Interviewer: What surface does the binder cover on this target, a winged helix-turn-helix transcriptional regulator from a Candidatus Saccharibacteria bacterium?

The target sequence is MLDNLSEEELLIIHRGFYVFGDSTSLKILYELNKFGDKNFSDLRDHLNINPASLSKKLKVLIEVGLVVADRTHDNLRVFYSIGKHRRALRKFLESFEKISKQL

The starting 72-residue minibinder is DLEEFAENAMEFAKSLAETSLEAALGLFYFTLDVLEEAGRKTIGDSEEELRELRAILEEVDETMAEAERRSQ

Computed backbone of the complex, before any changes:
């Protein structure tokens, strides 16, 4: 199946794997889904992740609509939360977690 | 179980495609990789399960072709 893909299709697949083929992006989604909204520092510290890497992953997650950034009233702090597709994302993450323990 | 995972993943991918086709395609391929790995580990797979997996792969292939046409 994958051997029949054009060069352009492989590029699209590579971009998609940036979100789901990468454990960091999945951890961010799991954290926000389970614990609610968090600011950048909370995510960084809880996930123990490099700030530059976290920023890049959050930008992609926001671009695809899975995460939303909310500013506080004073515009000094940004909180991240699950955006669109919350129910479908939760069901996916829960079922994936169950089978991943068997793999 | 794998069938529940596949159903949830397909539902999520269809929903996600409304906002990001690239992310939905990535999810489809992630799901296929998981199902293929799990299929290799299952000894004595039923003919029905193998047929269902093949049908999913065919559906993803068609959805990918449609997504490619729309993205260009």
């Amino acid at each position: 199946m994958l051997d029949n893909l054009s060069e352009e299709e492989l590029l699209i697949i590579h971009r998609g794997f940036y979100v789901f083929g990468d454990s960091t992006s999945l951890k961010i989604l799991y954290e926000l889904n389970k614990f609610g909204d968090k600011n950048f520092s909370d995510l960084r510290d809880h996930l123990n992740i490099n700030p530059a890497s976290l920023s890049k992953k959050l930008k992609v997650l926001i671009e695809v609509g899975l995460v939303v950034a909310d500013r506080t009233h004073d515009n000094l702090r940004v909180f991240y939360s699950i955006g669109k597709h919350r129910r479908a994302l939760r069901k996916f993450l829960e079922s994936f977690e169950k089978i991943s323990k068997q793999l | 179980d794998l069938e529940e995972f596949a159903e949830n993943a397909m539902e999520f991918a269809k929903s996600l495609a409304e906002t990001s086709l690239e992310a939905a395609l990535g999810l489809f391929y992630f799901t296929l990789d998981v199902l293929e790995e799990a299929g290799r580990k299952t000894i004595g797979d039923s003919e029905e399960e193998l047929r269902e997996l093949r049908a999913i792969l065919e559906e993803v292939d068609e959805t990918m072709a449609e997504a490619e046409r729309r993205s260009q």

Designer: It covers a largely helical, hydrophobic patch with polar and charged edges, using its first two helices. Every structure and binding outcome here comes from computation rather than experiment. Each mutant is compared with the working design, the best so far.

Interviewer: How does the mutant with S20I and L27M bind compared with the start?

Designer: More weakly, by prediction. The binder's loop residue S20 originally rests against target V64, and L27 in helix 2 against target F20 and F92. The mutant has no reliable placement, and I can't separate the substitutions. The starting design stays.

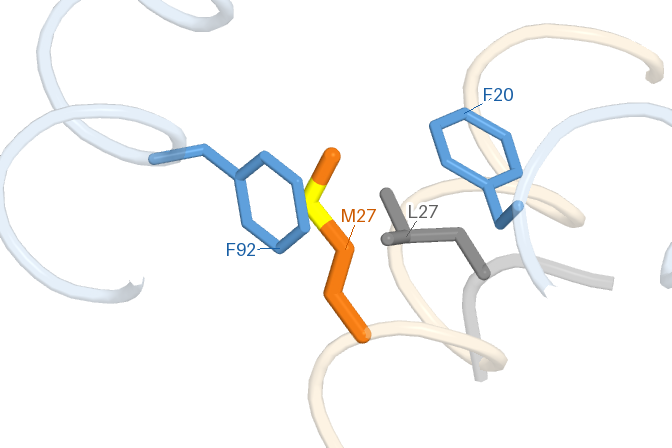
L27M is overlaid on the earlier pose, with the old side chain gray, the new one orange, and target F20 and F92 blue. In every panel, a dashed line is a polar contact in that particular model; the discussion ignores those that don't recur across predictions.

Interviewer: Does F5S make it bind better?

Designer: No, it is predicted to bind worse. F5 in helix 1 nestles among target F92, S95, F96 and I99. With serine, no dependable bound arrangement emerges, probably because a small polar group cannot cover that greasy surface.

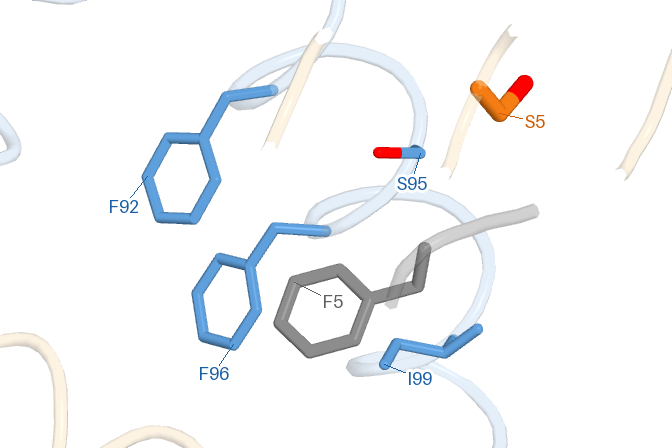
F5S is overlaid on the earlier pose beside target F92, S95, F96 and I99.

Interviewer: Where does the mutant with E22A, L27K and K41E rank?

Designer: Far below the working design in predicted binding. Beforehand, these helix 2 residues all reach the target: E22 forms a salt bridge with its R15, L27 meets its F20 and F92, and K41 hydrogen-bonds to its L103 backbone. The new contacts are uncertain. Burying lysine among aromatic rings is plausibly costly, but any of the substitutions could contribute.

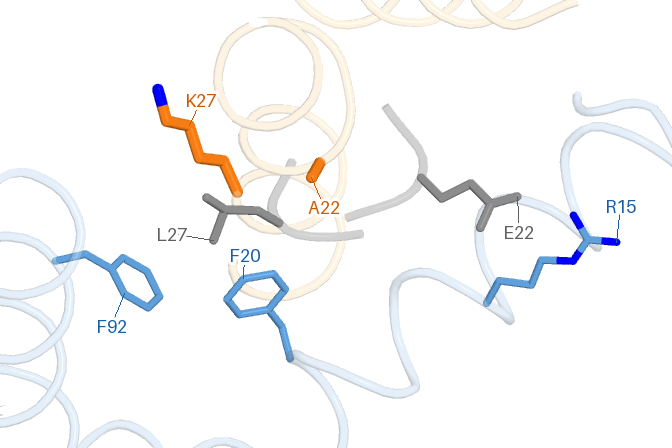
L27K and E22A are overlaid on the earlier pose with target R15, F20 and F92.

Interviewer: With S15E and E22K, would the grip change?

Designer: It is expected to tighten, and this becomes the working design. In helix 1, E15 keeps serine's hydrogen bonding and packing with target H85. K22 gives up the salt bridge to target R15 and lies against target I13 and Y18, presumably using its hydrocarbon stem. Binder L25 loses target I12, and binder Y29 loses target L2 and L5, so the contacts don't clearly explain the gain.

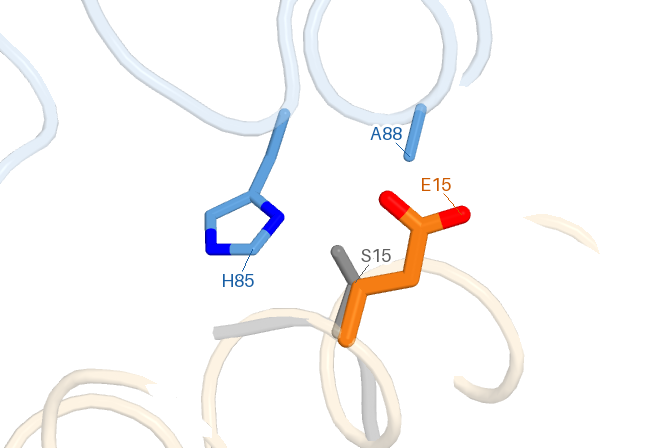
S15E is shown with target H85 and A88.

Interviewer: Stronger or weaker for A23R?

Designer: Much weaker, as modelled. The small A23 in helix 2 tucks against target Y18 and V64. Arginine probably cannot fit there, though the mutant's position is too uncertain to confirm a clash.

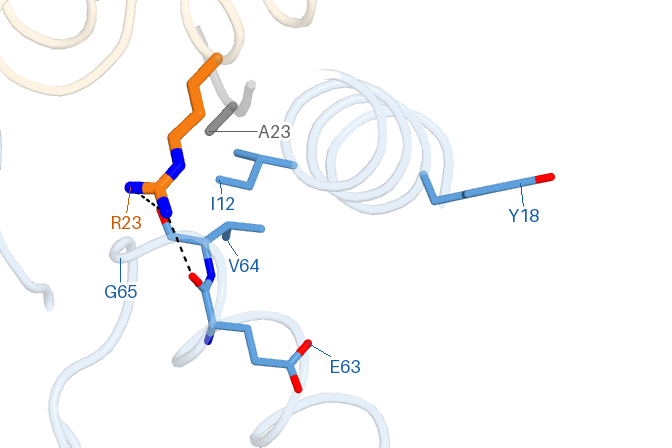
A23R is shown with target I12, Y18, E63, V64 and G65.

Interviewer: How would you characterise F12L, T19E and L32K together?

Designer: Improved predicted binding, so all are carried forward. In helix 1, L12 retains target F20, A88, L89 and F92, while giving up phenylalanine's contacts with L66 and H85. Binder T19 only grazes the target, whereas E19 settles against its K84 and H85, forming a salt bridge with K84. K32 in helix 2, like the leucine before it, makes no lasting contact. The new charge pair may help, but this mutant doesn't isolate it.

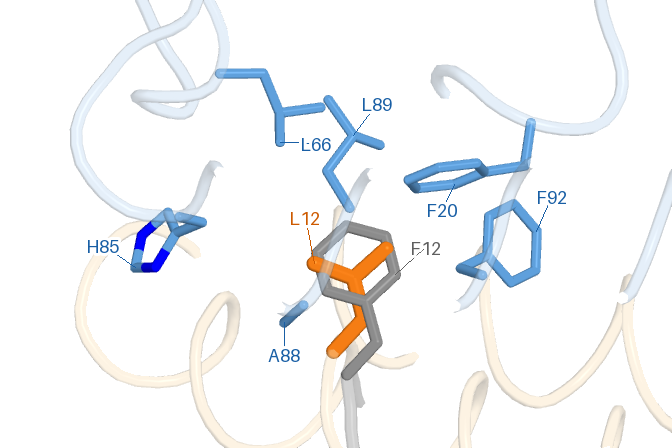
F12L is shown with target F20, L66, H85, A88, L89 and F92.

Interviewer: How does the F5V and L25M mutant compare?

Designer: It is predicted to bind far more weakly. V5 still reaches target S95 and I99 but loses the rings of F92 and F96. In helix 2, M25 loses leucine's contact with target I13, and binder D33 parts from target F17. Lost aromatic packing is a likely cause, consistent with F5S.

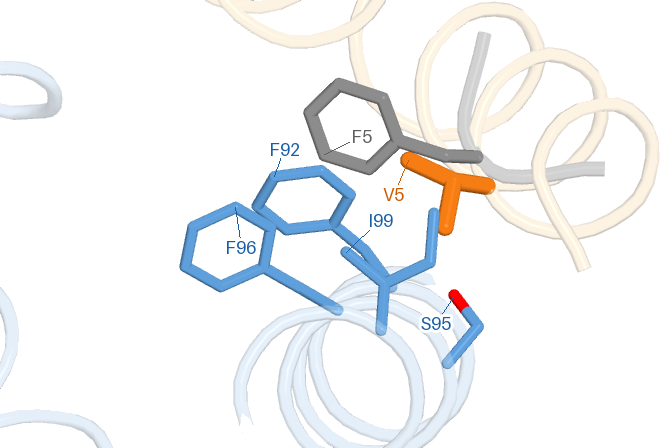
F5V is shown with target F92, S95, F96 and I99.

Interviewer: Do L2F and F30W improve binding?

Designer: No, computed binding falls. In helix 1, F2 keeps target I99 and adds Q102 and L103. In helix 2, W30 meets the same target residues as phenylalanine: F17, F20, G21, F92 and F96. The larger rings may fit awkwardly, but the contacts alone don't explain the decline.

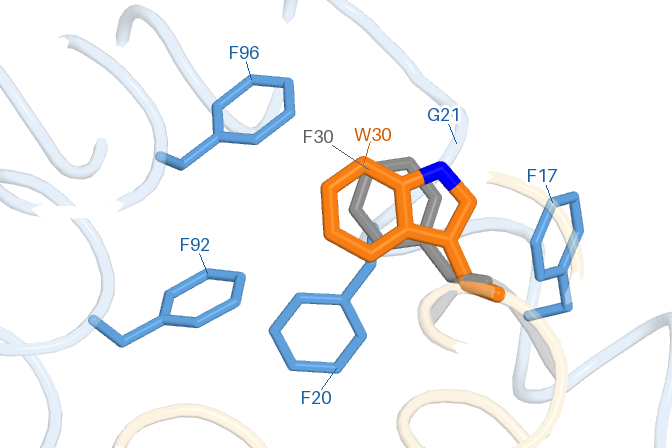
F30W is shown with target F17, F20, G21, F92 and F96.

Interviewer: How should E37L rank?

Designer: Above the working design in the predictions, so it takes over. E37 in helix 2 has no persistent partner, and leucine just brushes target L103. Elsewhere, binder F30 gains target L26 and binder D33 forms a salt bridge with target R15, while some packing against target K84 and I13 disappears. The benefit may come from a subtle resettling of the helix.

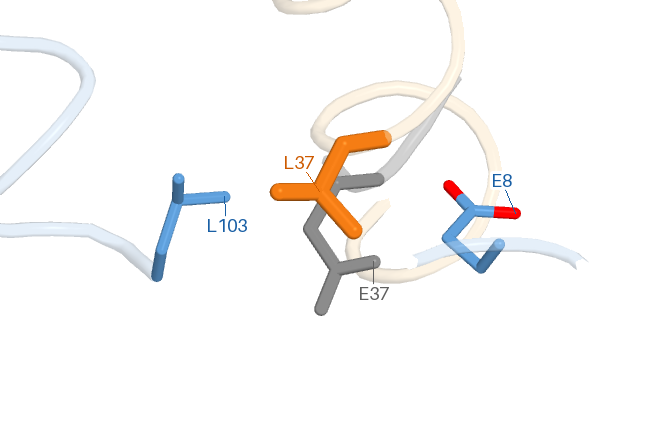
E37L is shown with target E8 and L103.

Interviewer: Would V34T with T42L alter the grip?

Designer: It is expected to stay about the same, so neither is kept. Both lie in helix 2. T34, similar in shape to valine, preserves the contact with target F96. L42 reaches target Q102, where threonine had no stable partner, and binder L37 settles onto target L103. Binder E4, however, loses target S95 and its salt bridge to K98, perhaps offsetting those gains.

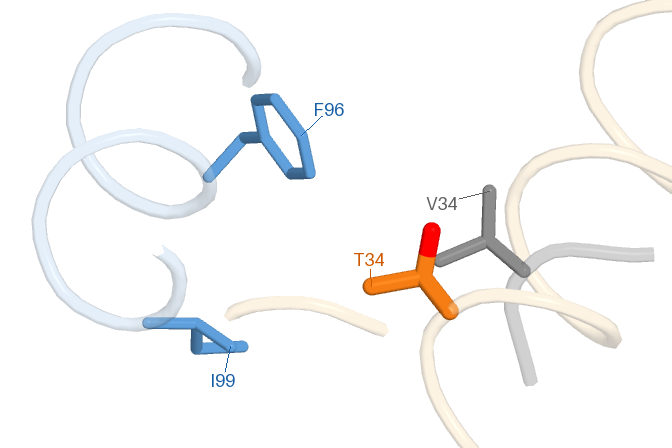
V34T is shown with target F96 and I99.

Interviewer: Stronger or weaker with D33A, V34T and E68I?

Designer: Neither; predicted binding is about equal, and the working design stands. A33 in helix 2 trades the salt bridge with target R15 for packing against target F17, suggesting that bridge is dispensable. T34 again meets target F96, and position 68 in helix 3 stays out of regular contact either way.

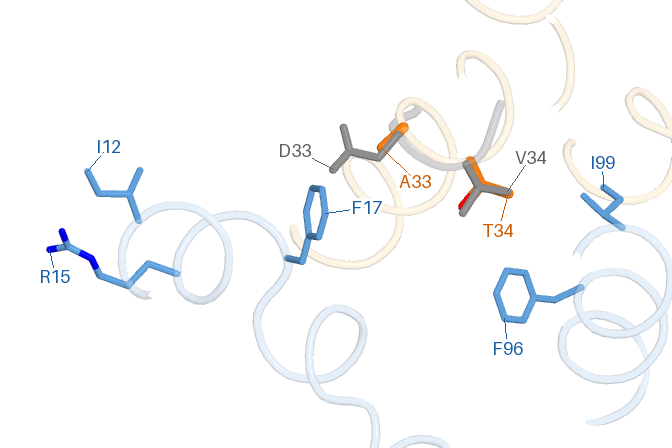
V34T and D33A are shown with target I12, R15, F17, F96 and I99.

Interviewer: What is the outcome of F5L?

Designer: Greatly impaired binding, by prediction. Leucine still touches target F92, S95, F96 and I99, so a change of partners can't explain it. Together with the serine and valine mutants, this suggests the site needs phenylalanine's broad, flat ring, and that hydrophobicity alone is insufficient.

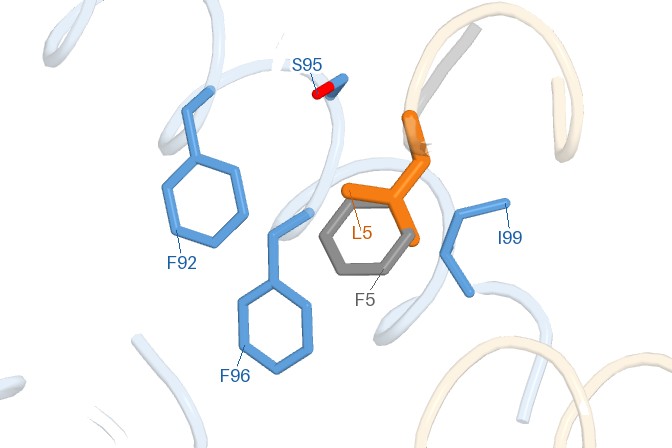
F5L is shown with target F92, S95, F96 and I99.

Interviewer: How does the mutant with K14R, L25V and Y29N bind?

Designer: About as the working design does in the model, so it isn't adopted. Position 14 in helix 1 and position 25 in helix 2 have no consistent target contact before or after. N29 in helix 2 picks up target F17, where tyrosine had no regular partner, without evident benefit.

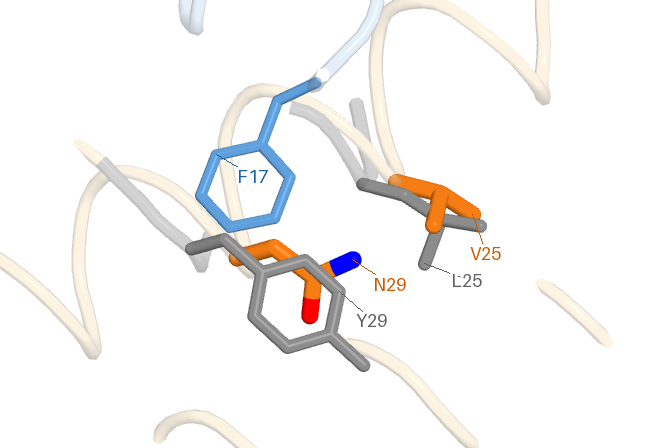
Y29N and L25V are shown with target F17.

Interviewer: Does L2F with M10R bind better?

Designer: No, it is predicted to bind much worse. F2 touches target I99 just as leucine does, and position 10 in helix 1 engages the target with neither side chain. The contacts leave this unexplained. Both mutants containing L2F fall behind, but neither tests it alone.

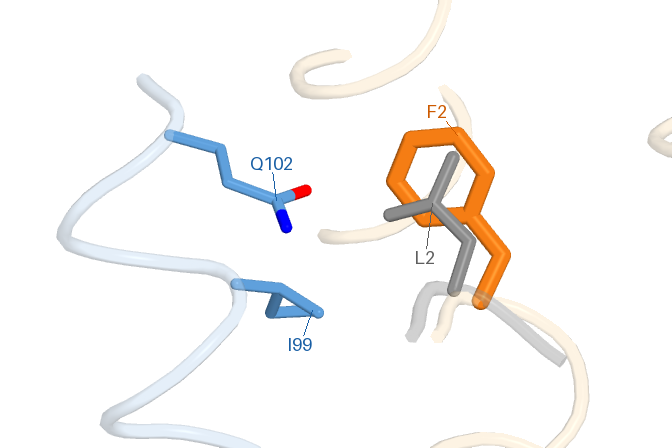
L2F is shown with target I99 and Q102.

Interviewer: Where do A9G and L16A place the binder?

Designer: Far below the working design, as computed. In helix 1, A9 normally sits against target F92, and L16 against target F20 and L66. The mutant cannot be placed with confidence. Both substitutions remove nonpolar bulk, and glycine may also destabilise the helix.

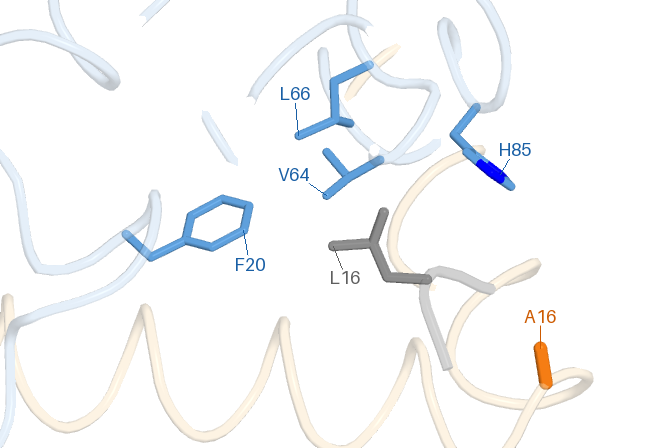
L16A is overlaid on the earlier pose with target F20, V64, L66 and H85.

Interviewer: What would A23S do to the grip?

Designer: It is expected to loosen. Alanine's packing against target Y18 and V64 gives way to glancing contact with target F20 and V64. Since arginine also fares poorly, this spot seems to need something both small and nonpolar.

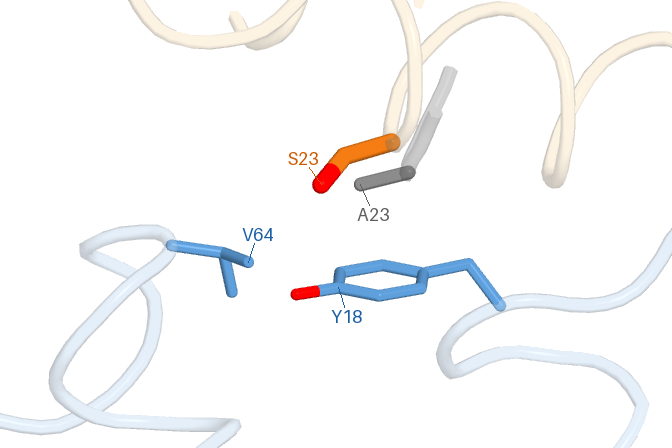
A23S is shown with target Y18 and V64.

Interviewer: Stronger or weaker for D1Y with F30Y?

Designer: Much weaker, in the prediction. At the binder's tip, Y1 lies against target Q102, which aspartate only skims. Y30 keeps target F20, F92 and F96, exchanges L26 for F17 and G21, and hydrogen-bonds to the F20 backbone. Meanwhile, binder K22 and A23 lose target Y18, and target R15 loses its salt bridge and sits near the like charge of K22. The added hydroxyl might shift the interface, though D1Y could also contribute.

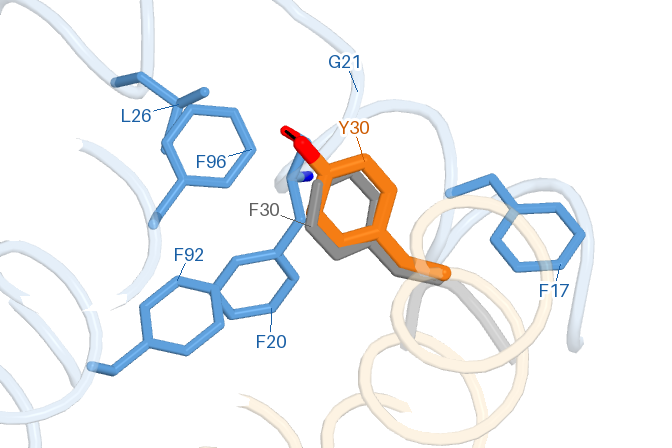
F30Y is shown with the old binder overlaid on the new pose, beside target F17, F20, G21, L26, F92 and F96.

Interviewer: How would you characterise E19K?

Designer: Impaired predicted binding. E19 forms a salt bridge with target K84 and a hydrogen bond with target H85. Lysine loses both and merely brushes the target from I62 to G65, plausibly because K84 repels it.

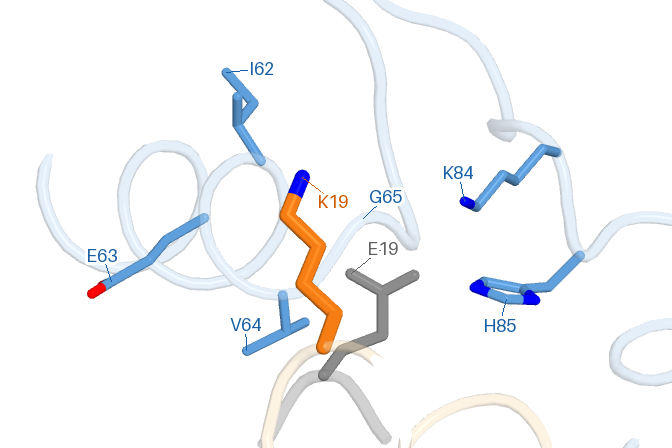
E19K is shown with target I62, E63, V64, G65, K84 and H85.

Interviewer: Which design is best overall?

Designer: The one carrying F12L, S15E, T19E, E22K, L32K and E37L. It is predicted to bind far better than the start, with a confidently modelled interface.

Its sequence is DLEEFAENAMELAKELAEESLKAALGLFYFTKDVLELAGRKTIGDSEEELRELRAILEEVDETMAEAERRSQ

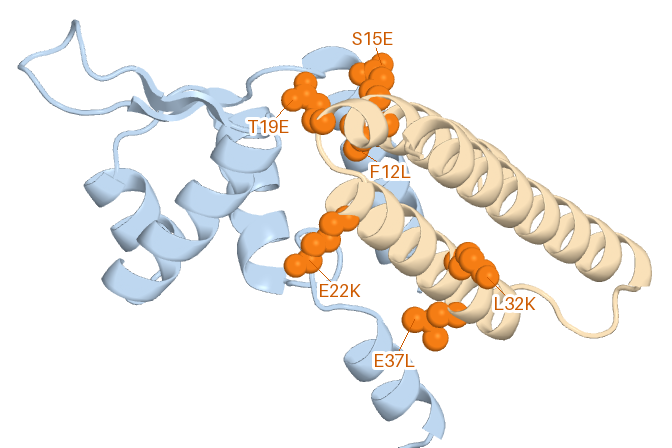
The final complex has the target in pale blue and the binder in pale orange, with side chains that differ from the start as orange spheres.

Interviewer: What does this target want from a binder?

Designer: The predictions favor a closely fitted hydrophobic face over target F20, F92, F96 and I99. On the binder, the clearest preferences are phenylalanine at 5 and alanine at 23. Leucines at 2, 12, 16 and 27, alanine at 9 and phenylalanine at 30 extend that face, though their evidence comes from combined substitutions. At the edges, the predictions favor leucine at 37 and glutamate at 19, facing target K84 and H85, with binder E15 and K22 favored as a pair. Binder positions 14, 25, 29, 33 and 34 appear more forgiving.

They argue against replacing the ring at 5, putting bulk or polarity at 23, or placing a positive charge at 19. More tentatively, they disfavor charge at 27, shrinking 9 and 16, and enlarging 2 and 30.